# Nanobody substitutions against an RTX toxin-activating lysine-acyltransferase

The target was an RTX toxin-activating lysine-acyltransferase from Sedimenticola, possibly a single domain of it.

Target sequence: MKQKELRIVMPQRGDVVNEAEVLGASVWLWMHSNRHRLMTLHHLNQMLLPVIRQGQYVLAFEAGKPVFFFSWAYFDVAAEQRWLADPDRLFEEADWNSGDRAWLIDWVAPFGHSRRMRYLLDEALFPHSCIRLLSRNASGCRARILQHRGRKVTRDEARAYFAARPLPLPGMNTFARTVNTGHQG

Starting nanobody, numbered sequentially along the chain: EVQLAESGGGLVEPGGSLRLSCAASGRTFSINSLGWGRQAPGKQRELVATISKRGSASYVDSVKGRFTISRDNAKNTVYLQMNSLKPEDTAVYYCNAAVRERGLFQSDSWGQGTQVTVSS

A model of the two together, with the target as the first chain:
């Protein structure tokens, strides 16, 4: 009994895509996600379309069905500061690809594929990469910054990566922590 | 894939100034940011300044107010103006590019380095 194979679409590695088809698959995933189905067409235009147009996503299919969508932005310092001050605020499209600070924008896995996709991202797709993400508590009134490293990034390499990209200081009700397993120096 | 060529290092007295230059070539469309790092003897390399294509600059605390990073996008060239130099600034200075690559969000590309020595 084998796991069903995943078909991965990732424009950053050179896969050829039709943006309308990606949008359709992404919206289908949103409709099956408890959090995303409550979002408006305005949210779709502001948070989904820019990363699709920039090609900054991974889309996975299982047996022809969309099962997973992961997106990210590359912020410069100014765009990062605005993002962290108000993550729901509208940005110009160019902000999403403005600099070298990678941030998770969205993670949509409504059919239980999160663990499998995290393993695939860490081992095969982004084993040498670091990224930050904004994790909100259940009430949504507090947020925490998490720092993640791929499997082939050493603890020291991750520390250097994030130290080179220091977080903006005050005006946020958040806190940072270094990578998720034993990464404290 | 991205080639970085530094120049401008040398010997300078404490309190003096130097300007470093770095020309980027190759797949420059993939560059997310340009920057400068340094490695003092017996220490790990640290990135001290970065600048985005829109001119948004970031500095580590130890060089704020003394160092200024700038770039010329038409020439794909980044500069580091170093003023009020101190002996602790002595290091090999490396040009840096944060580059998008297939299978990675981003990786760092480094030049060969140029020596800066601050001594009396």
């Amino acid at each position: 009994m084998k796991q069903k194979e995943l078909r991965i679409v990732m424009p950053q590695r050179g896969d050829v895509v039709n943006e309308a088809e990606v949008l359709g698959a992404s919206v289908w995933l949103w409709m099956h996600s408890n959090r995303h189905r409550l979002m408006t067409l305005h949210h779709l235009n502001q948070m989904l379309l820019p990363v699709i147009r920039q090609g900054q996503y991974v889309l996975a299919f299982e047996a022809g069905k969309p099962v997973f969508f992961f997106s990210w932005a590359y912020f410069d310092v100014a765009a990062e500061q605005r993002w962290l001050a108000d993550p729901d605020r509208l940005f110009e499209e160019a902000d999403w690809n403005s600099g070298d600070r990678a941030w998770l924008i969205d993670w949509v896995a409504p059919f239980g594929h999160s663990r499998r996709m995290r393993y695939l991202l860490d081992e095969a797709l982004f084993p040498h990469s670091c990224i930050r993400l904004l994790s909100r508590n259940a009430s949504g009134c507090r947020a925490r910054i998490l720092q993640h490293r791929g499997r082939k990034v050493t603890r020291d390499e991750a520390r250097a990566y994030f130290a080179a990209r220091p977080l903006p200081l005050p005006g946020m009700n958040t806190f940072a922590r270094t990578v998720n397993t034993g990464h404290q120096g | 894939e991205v080639q970085l060529a530094e120049s401008g290092g040398g010997l300078v007295e404490p309190g003096g100034s130097l300007r470093l230059s770095c020309a980027a070539s190759g797949r420059t469309f993939s560059i997310n940011s340009l920057g400068w790092g340094r490695q003092a003897p017996g220490k790990q390399r640290e990135l001290v300044a970065t600048i985005s294509k829109r001119g948004s600059a970031s500095y580590v605390d130890s060089v704020k107010g003394r160092f200024t990073i700038s770039r010329d996008n038409a020439k794909n060239t980044v500069y580091l103006q170093m003023n009020s130099l101190k002996p602790e600034d002595t290091a090999v200075y490396y040009c840096n590019a944060a580059v998008r690559e297939r299978g990675l969000f981003q990786s760092d590309s480094w030049g060969q380095g140029t020596q800066v020595t601050v001594s009396s």

Nothing was measured at the bench: all structures and effects on binding here are computed predictions.

## Trial 1: glycine in place of Arg100, isoleucine in place of Leu104

The starting nanobody was the first parent. In its CDR3, Arg100 rested against target Tyr74 and hydrogen-bonded to target Asn97, while Leu104 lay against target His128 and made a backbone hydrogen bond to target Gln12.

Predicted binding was reduced, and the variant could not be placed reliably. Glycine removes arginine's reach and isoleucine crowds the backbone, so either substitution could have unsettled the loop.

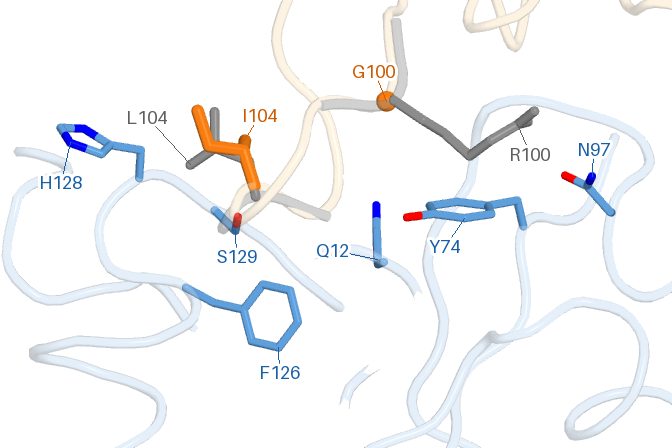
Binder substitutions Gly100 and Ile104 near target Gln12, Tyr74, Asn97 and His128, with old side chains gray, new ones orange and target residues blue. Here and below, any dashes link polar atoms that lie close in one sampled model; the description keeps to bonds found in a majority of the models.

## Trial 2: lysine in place of Arg54, serine in place of Arg100

Arg54 in CDR2 formed salt bridges with target Asp76 and Asp95, despite the like charge of target Arg82 nearby. Arg100 touched target Tyr74 and Asn97.

This variant was expected to be a much weaker binder, and no dependable pose emerged. Lysine keeps the charge but may span two carboxylates less well than arginine's broad guanidinium group. The shortening at position 100 could equally have been responsible.

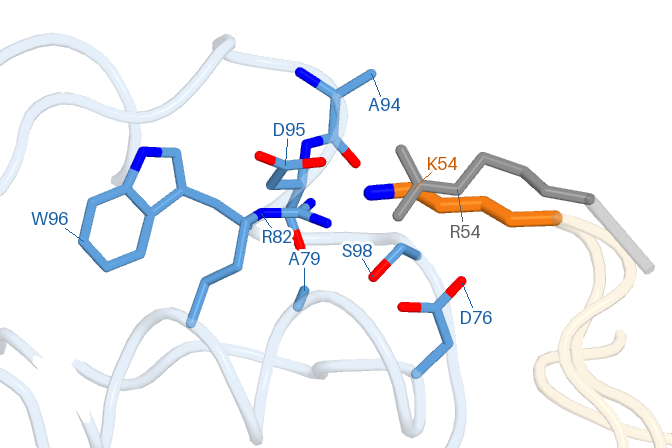
Lysine in place of binder Arg54, overlaid on the parent's pose near target Asp76, Arg82 and Asp95.

## Trial 3: serine in place of Glu101

Glu101 in CDR3 only grazed target Gln12.

The substitution was expected to reduce affinity, and the binding mode became uncertain. So slight a contact does not explain the loss, though glutamate may have helped shape the loop.

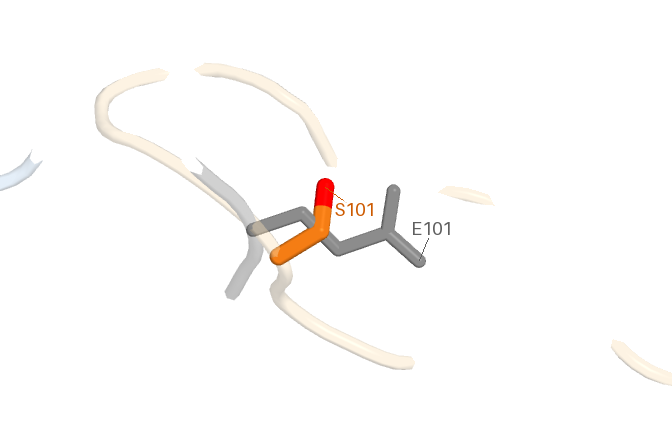
Serine in place of binder Glu101, with no target residue near enough to draw.

## Trial 4: aspartate in place of Arg100, proline in place of Glu101

These CDR3 neighbors differed in their involvement: Arg100 engaged target Tyr74 and Asn97, whereas Glu101 just brushed target Gln12.

Predicted binding was sharply reduced, with no trustworthy complex to inspect. Aspartate reverses the charge near a target surface rich in aspartates, and proline restricts the backbone. Either could have been costly.

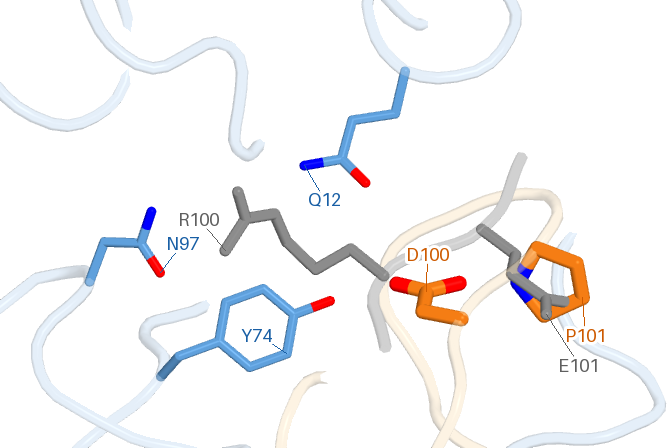
Binder substitutions Asp100 and Pro101 with target Gln12, Tyr74 and Asn97.

## Trial 5: glutamate in place of Gly103

Gly103 in CDR3 made only glancing contact with target Met10, Leu125 and Phe126.

Predicted binding was essentially unchanged, so the parent stayed. Glu103 settled against target Phe126, and binder Lys53 picked up contact with target Ser98. There seemed to be room for a side chain here, though a carboxylate has little to gain from hydrophobic neighbors.

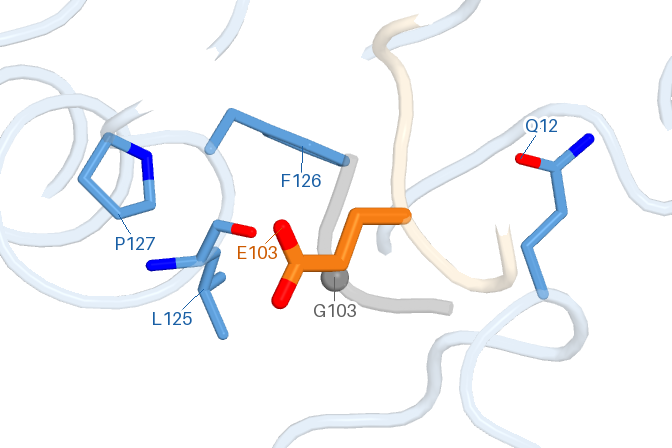
Glutamate in place of binder Gly103 near target Gln12, Leu125, Phe126 and Pro127.

## Trial 6: histidine in place of Gly103, leucine in place of Phe105

Beside the lightly engaged Gly103, CDR3's Phe105 nestled among target Phe70, Trp72, Phe126, Ser129 and Ile131. Its backbone hydrogen-bonded to target Tyr74 and Ser129.

The pair was expected to enhance affinity, and this variant became the parent. Leu105 kept those hydrogen bonds, added one to target Gln12, and sat against target Trp72, Tyr74, Phe126 and Ile131. His103 only skimmed target Leu125 and Phe126. Elsewhere, binder Asn32 reached target Tyr74, and the backbone of binder Glu101 bonded to target Gln12. The loop may have seated better, but neither substitution could be credited alone.

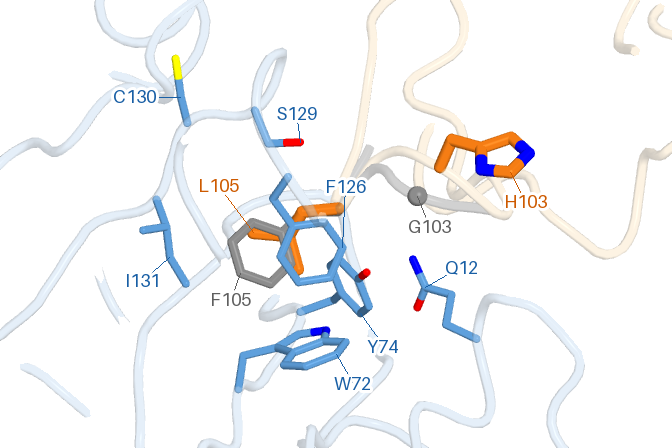
Binder substitutions His103 and Leu105 among target Gln12, Trp72, Tyr74, Phe126, Ser129 and Ile131.

## Trial 7: glycine in place of Leu105

Leu105 occupied the target's hydrophobic patch around Trp72, Phe126 and Ile131, with backbone hydrogen bonds to target Gln12, Tyr74 and Ser129.

Predicted binding was about the same, and the parent was kept. Gly105 retained only faint contact, and binder Asn32, Glu101 and Arg102 each lost an interaction. Binder Leu104 gained contact with target Leu125, perhaps compensating in part. The contacts did not really explain this tolerance, but a large side chain at 105 appeared dispensable.

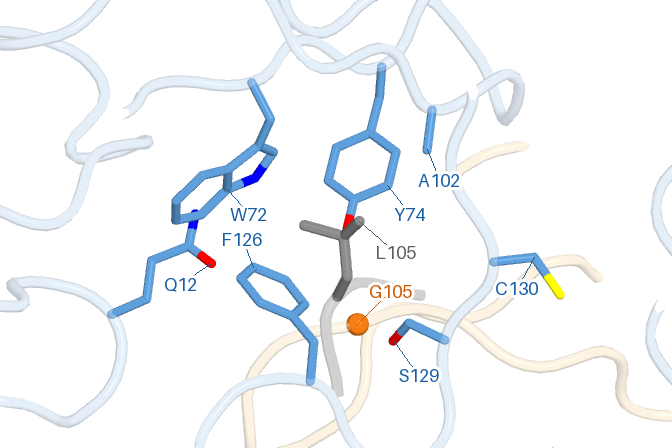
Glycine in place of binder Leu105 near target Trp72, Tyr74, Phe126 and Ser129.

## Trial 8: aspartate in place of Arg102, isoleucine in place of His103

In CDR3, Arg102 leaned on target Arg13, and His103 lay at the edge of target Leu125 and Phe126.

A far weaker binder was predicted, with no reliable pose. Aspartate might have looked like a natural partner for the target's arginine, but it is much shorter than the residue it replaced. Lost packing or the branched isoleucine next door may have disturbed the loop.

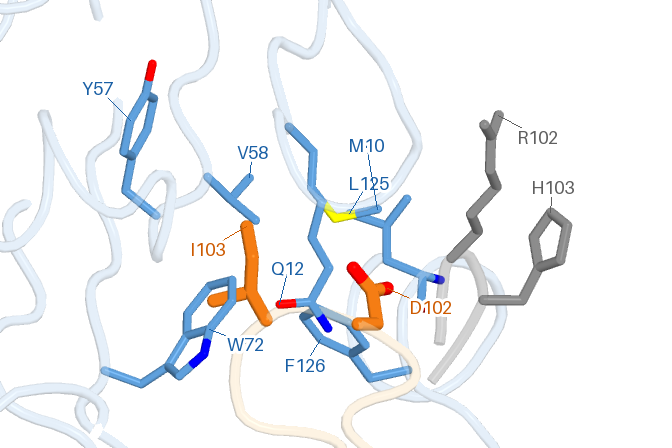
Binder substitutions Asp102 and Ile103, overlaid on the parent's pose near target Met10, Gln12, Leu125 and Phe126.

## Trial 9: arginine in place of Ser56, proline in place of Glu101

Ser56 in CDR2 sat against target Asp76. Glu101 in CDR3 now made a backbone hydrogen bond to target Gln12.

Together the substitutions were expected to reduce affinity greatly, and the model found no convincing placement. Proline lacks a backbone NH and could have distorted CDR3, as suspected in trial 4. Arginine may also have been too bulky, however attractive its charge beside target Asp76.

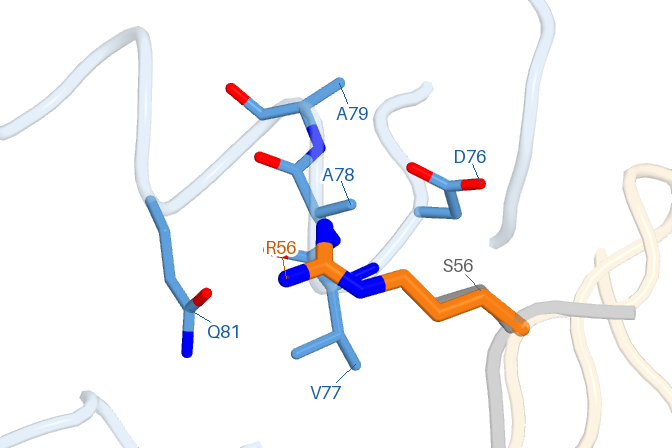
Arginine in place of binder Ser56, overlaid on the parent's pose near target Asp76, Val77 and Ala78.

## Trial 10: isoleucine in place of Asn32

Asn32 in CDR1 fitted against target Tyr74, Gly99 and Asp100.

Predicted binding was greatly reduced. The nanobody shifted, leaving Ile32 touching only target Asp100. Binder Leu104 gained contact with target Trp72 and Phe126, but binder Lys53, Glu101 and Arg102 lost their respective links to target Asn97, Gln12 and Arg13. Isoleucine branches close to the backbone, and that shape may have fitted poorly here.

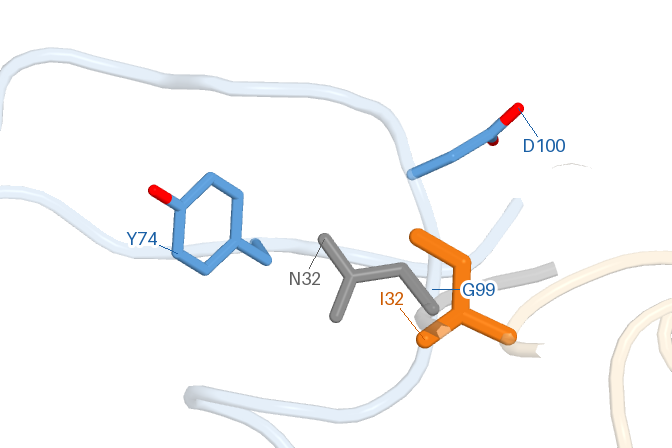
Isoleucine in place of binder Asn32 beside target Tyr74, Gly99 and Asp100.

## Trial 11: aspartate in place of Ser58

Ser58 in CDR2 was in marginal contact with target Val77 and Arg101.

The variant was expected to be a much weaker binder. Yet Asp58 formed a salt bridge with target Arg101 and pressed against target Val77, while binder His103 reached target Arg13. These gains do not account for the result. Possibly, stripping water from a carboxylate beside valine cost more than the salt bridge returned.

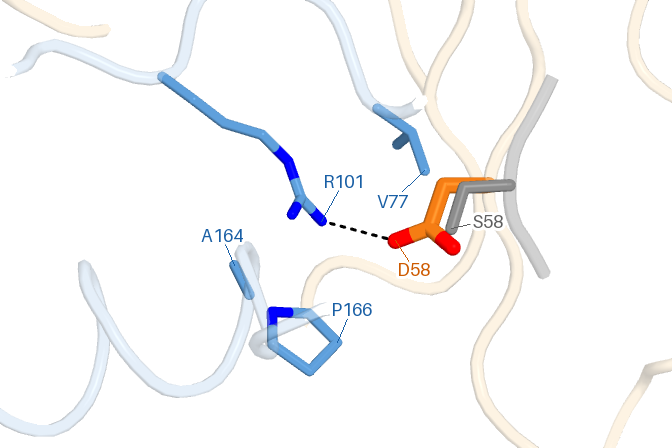
Aspartate in place of binder Ser58 near target Val77, Arg101, Ala164 and Pro166.

## Trial 12: asparagine in place of Arg54, asparagine in place of Asp108

Arg54 in CDR2 paired with target Asp76 and Asp95 and also touched target Ser98. Asp108 in CDR3 formed a salt bridge with target Arg165.

Predicted binding was severely reduced, and the pose could not be established. Neutral amides cannot replace either charge pairing, which probably explained the loss, although the share belonging to each site remained unknown.

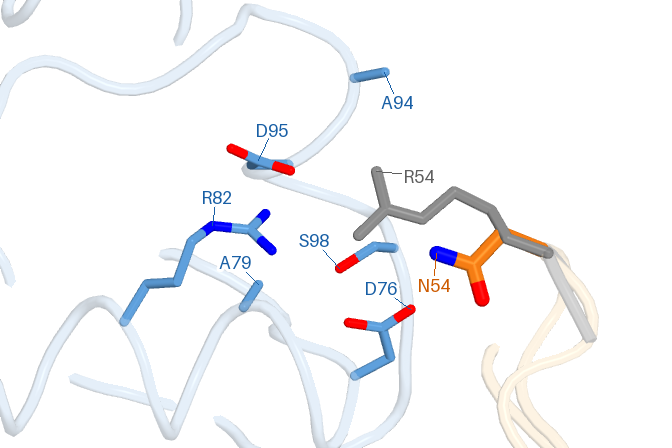
Asparagine in place of binder Arg54, overlaid on the parent's pose near target Asp76, Arg82, Asp95 and Ser98.

## Trial 13: serine in place of Phe29, arginine in place of Lys53

Phe29 in CDR1 had no persistent contact with the target. Lys53 in CDR2 hydrogen-bonded to the backbone of target Asn97.

This variant was expected to be a stronger binder and took over as the parent. Arg53 kept that bond and added another to the same asparagine, consistent with arginine's extra donor groups. Ser29 stayed clear of the target, and binder Leu105 lost its packing against target Tyr74. The added bond was a plausible contributor, but an indirect effect of Ser29 could not be excluded.

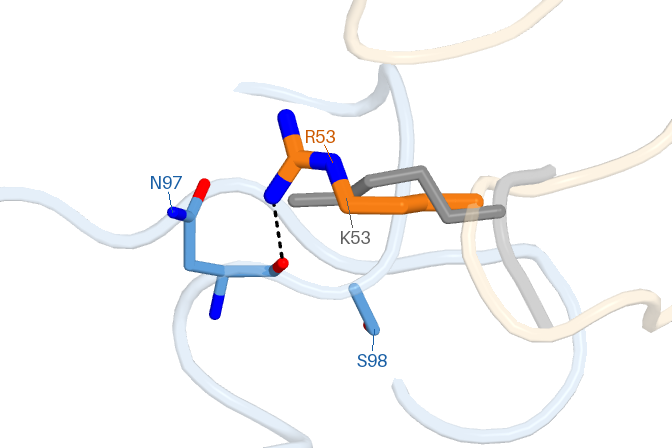
Arginine in place of binder Lys53 beside target Asn97 and Ser98.

## Trial 14: glutamine in place of Leu104

Leu104 in CDR3 lay against target His128 and Ser129, with its backbone bonded to target Gln12.

Predicted binding was improved, making this the new parent. Gln104 preserved the backbone bond and the contact with target His128, but no new interaction appeared to explain the gain. A polar amide may simply have suited these polar neighbors better than leucine.

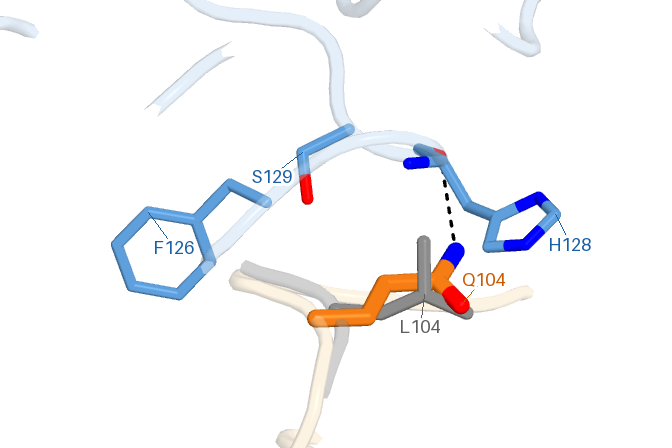
Glutamine in place of binder Leu104 near target Phe126, His128 and Ser129.

## Trial 15: isoleucine in place of Val99

Val99 in CDR3 made no lasting contact with the target.

No appreciable change in affinity was expected, and the parent was retained. Ile99 also stayed off the target, but the pose moved. Binder framework residues Gln44, Glu46 and Leu47 gained contacts with target Ala163, Pro166 and Ala164, respectively, while binder Asn32 lost its packing. The gains and losses may have cancelled.

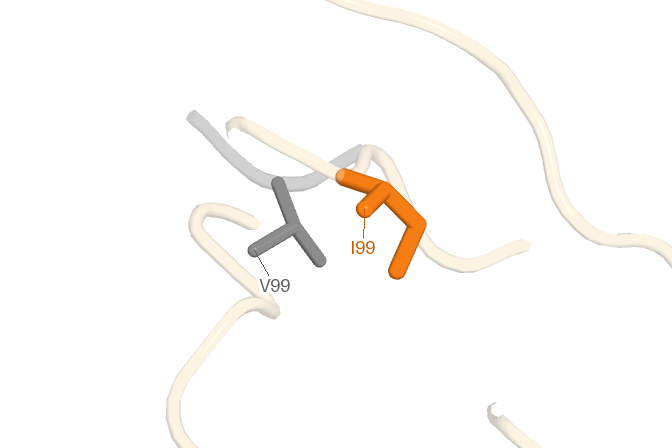
Isoleucine in place of binder Val99, with no target residue within drawing range.

## Trial 16: aspartate in place of Ser52, asparagine in place of Arg54

Both CDR2 residues engaged target Asp76, Ser52 through a hydrogen bond and Arg54 through a salt bridge. Arg54 also paired with target Asp95.

A large reduction in affinity was predicted. Asp52 merely brushed target Ser98, Asn54 had no stable contact, and binder Ser56 came away from target Asp76. Binder Gln106 did gain contact with target Tyr74. Removing a positive charge while adding a negative one probably made CDR2 a poor match for this acidic patch.

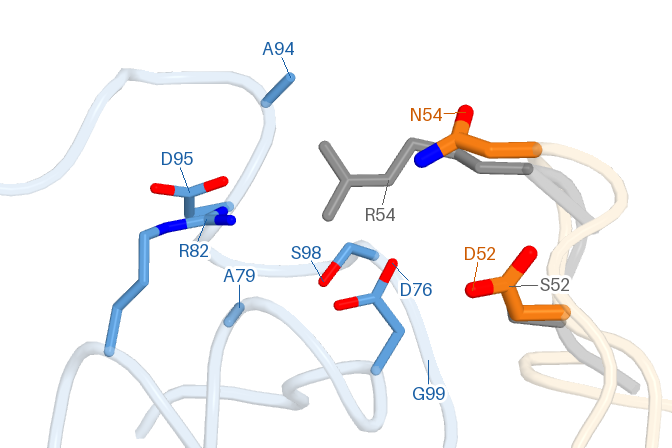
Binder substitutions Asp52 and Asn54 near target Asp76, Arg82, Asp95 and Ser98.

## Trial 17: leucine in place of Asn32, leucine in place of Gln104

Asn32 in CDR1 touched target Tyr74, Gly99 and Asp100. Gln104 in CDR3, here returned to its original identity, contacted target His128 and bonded through its backbone to target Gln12.

The result was expected to be a weaker binder. Leu32 kept asparagine's contacts, unlike the earlier isoleucine, while Leu104 kept its backbone bond but lost target His128. Binder Arg100 gained contacts with target Gln12, Gln54 and Gln56. Undoing trial 14 might have explained the decline by itself, leaving the effect of Leu32 unclear.

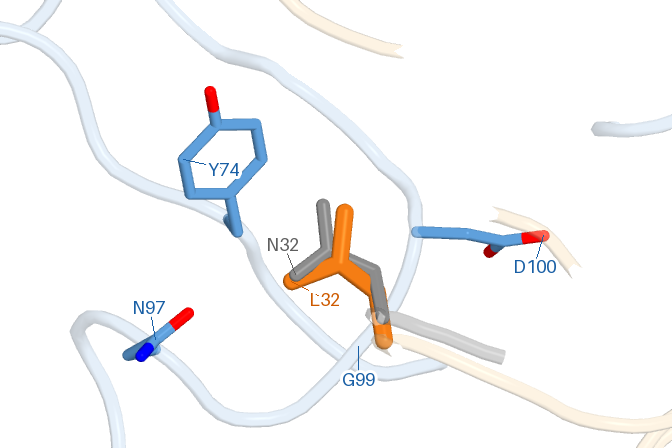
Leucine in place of binder Asn32 among target Tyr74, Asn97, Gly99 and Asp100.

## Trial 18: tryptophan in place of Ser56, glycine in place of Arg100

Ser56 in CDR2 rested on target Asp76, and Arg100 in CDR3 on target Tyr74.

Predicted binding was markedly reduced. Trp56 contacted target Asp76 and Ala78, but Gly100 only grazed target Asn97, and the nanobody shifted. Binder Asn32 and Ser33 lost interactions with target Asp100, while new ones linked binder Asn32 to target Asn97 and binder Arg102 to target Arg53. The bulky indole, the missing arginine or both may have displaced the binder.

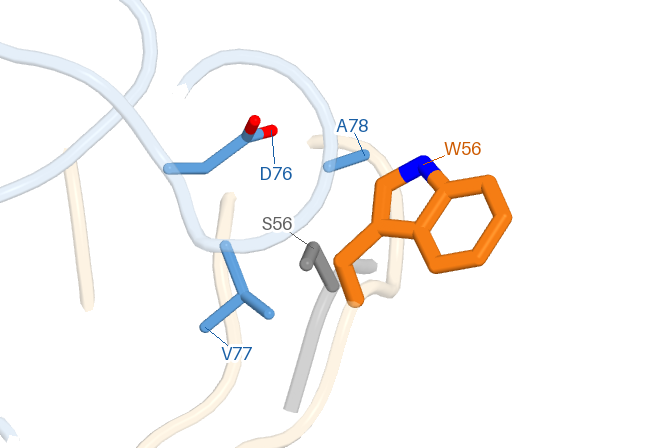
Tryptophan in place of binder Ser56 beside target Asp76, Val77 and Ala78.

## The resulting design and what the predictions favor

The best design overall came from trial 14, carrying Ser29, Arg53, His103, Gln104 and Leu105. It was expected to be a much stronger binder than the starting nanobody, and its interface was modelled with confidence.

Final sequence: EVQLAESGGGLVEPGGSLRLSCAASGRTSSINSLGWGRQAPGKQRELVATISRRGSASYVDSVKGRFTISRDNAKNTVYLQMNSLKPEDTAVYYCNAAVRERHQLQSDSWGQGTQVTVSS

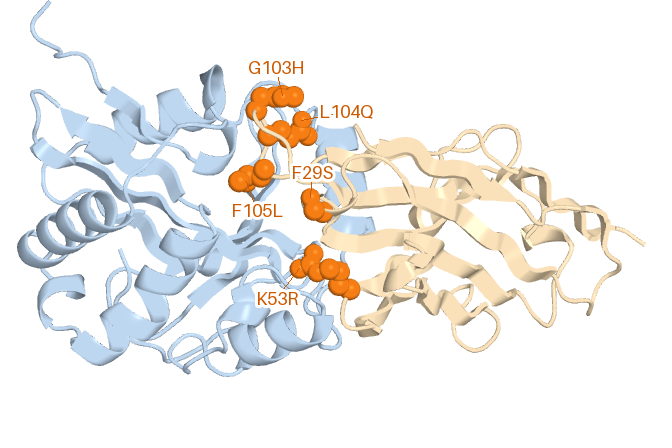
The final complex, with the target pale blue, the binder pale orange and side chains that differ from the start as orange spheres.

In CDR2, the predictions favor meeting target Asp76 and Asp95 with arginine at 54, flanked by small serines at 52 and 56. Arginine at 53 arrived alongside Ser29, but its bonds to target Asn97 did not persist in the final model, so its role is less certain. In CDR1, the favored design sets small polar residues, Asn32 and Ser33, against target Asp100.

In CDR3, they favor a backbone that hydrogen-bonds to target Gln12, Tyr74 and Ser129, with glutamine preferred over leucine at 104. Leu105 covers the target's hydrophobic patch, although glycine did about as well. Binder Arg100 against target Tyr74, Arg102 against target Arg13 and Asp108 paired with target Arg165 all look worth keeping, though none was substituted alone. Binder Ala98 and Gln106 at target Asp100, and framework Leu47 at target Ala164, complete the interface but were never varied.

The clearest things to avoid, each predicted to weaken binding by itself, are isoleucine at 32, aspartate at 58 and serine at 101. On the less direct evidence of paired substitutions, the predictions also disfavor replacing Arg54 or Arg100, introducing an acid at 52 or 102, placing a bulky residue at 56, and putting proline at 101.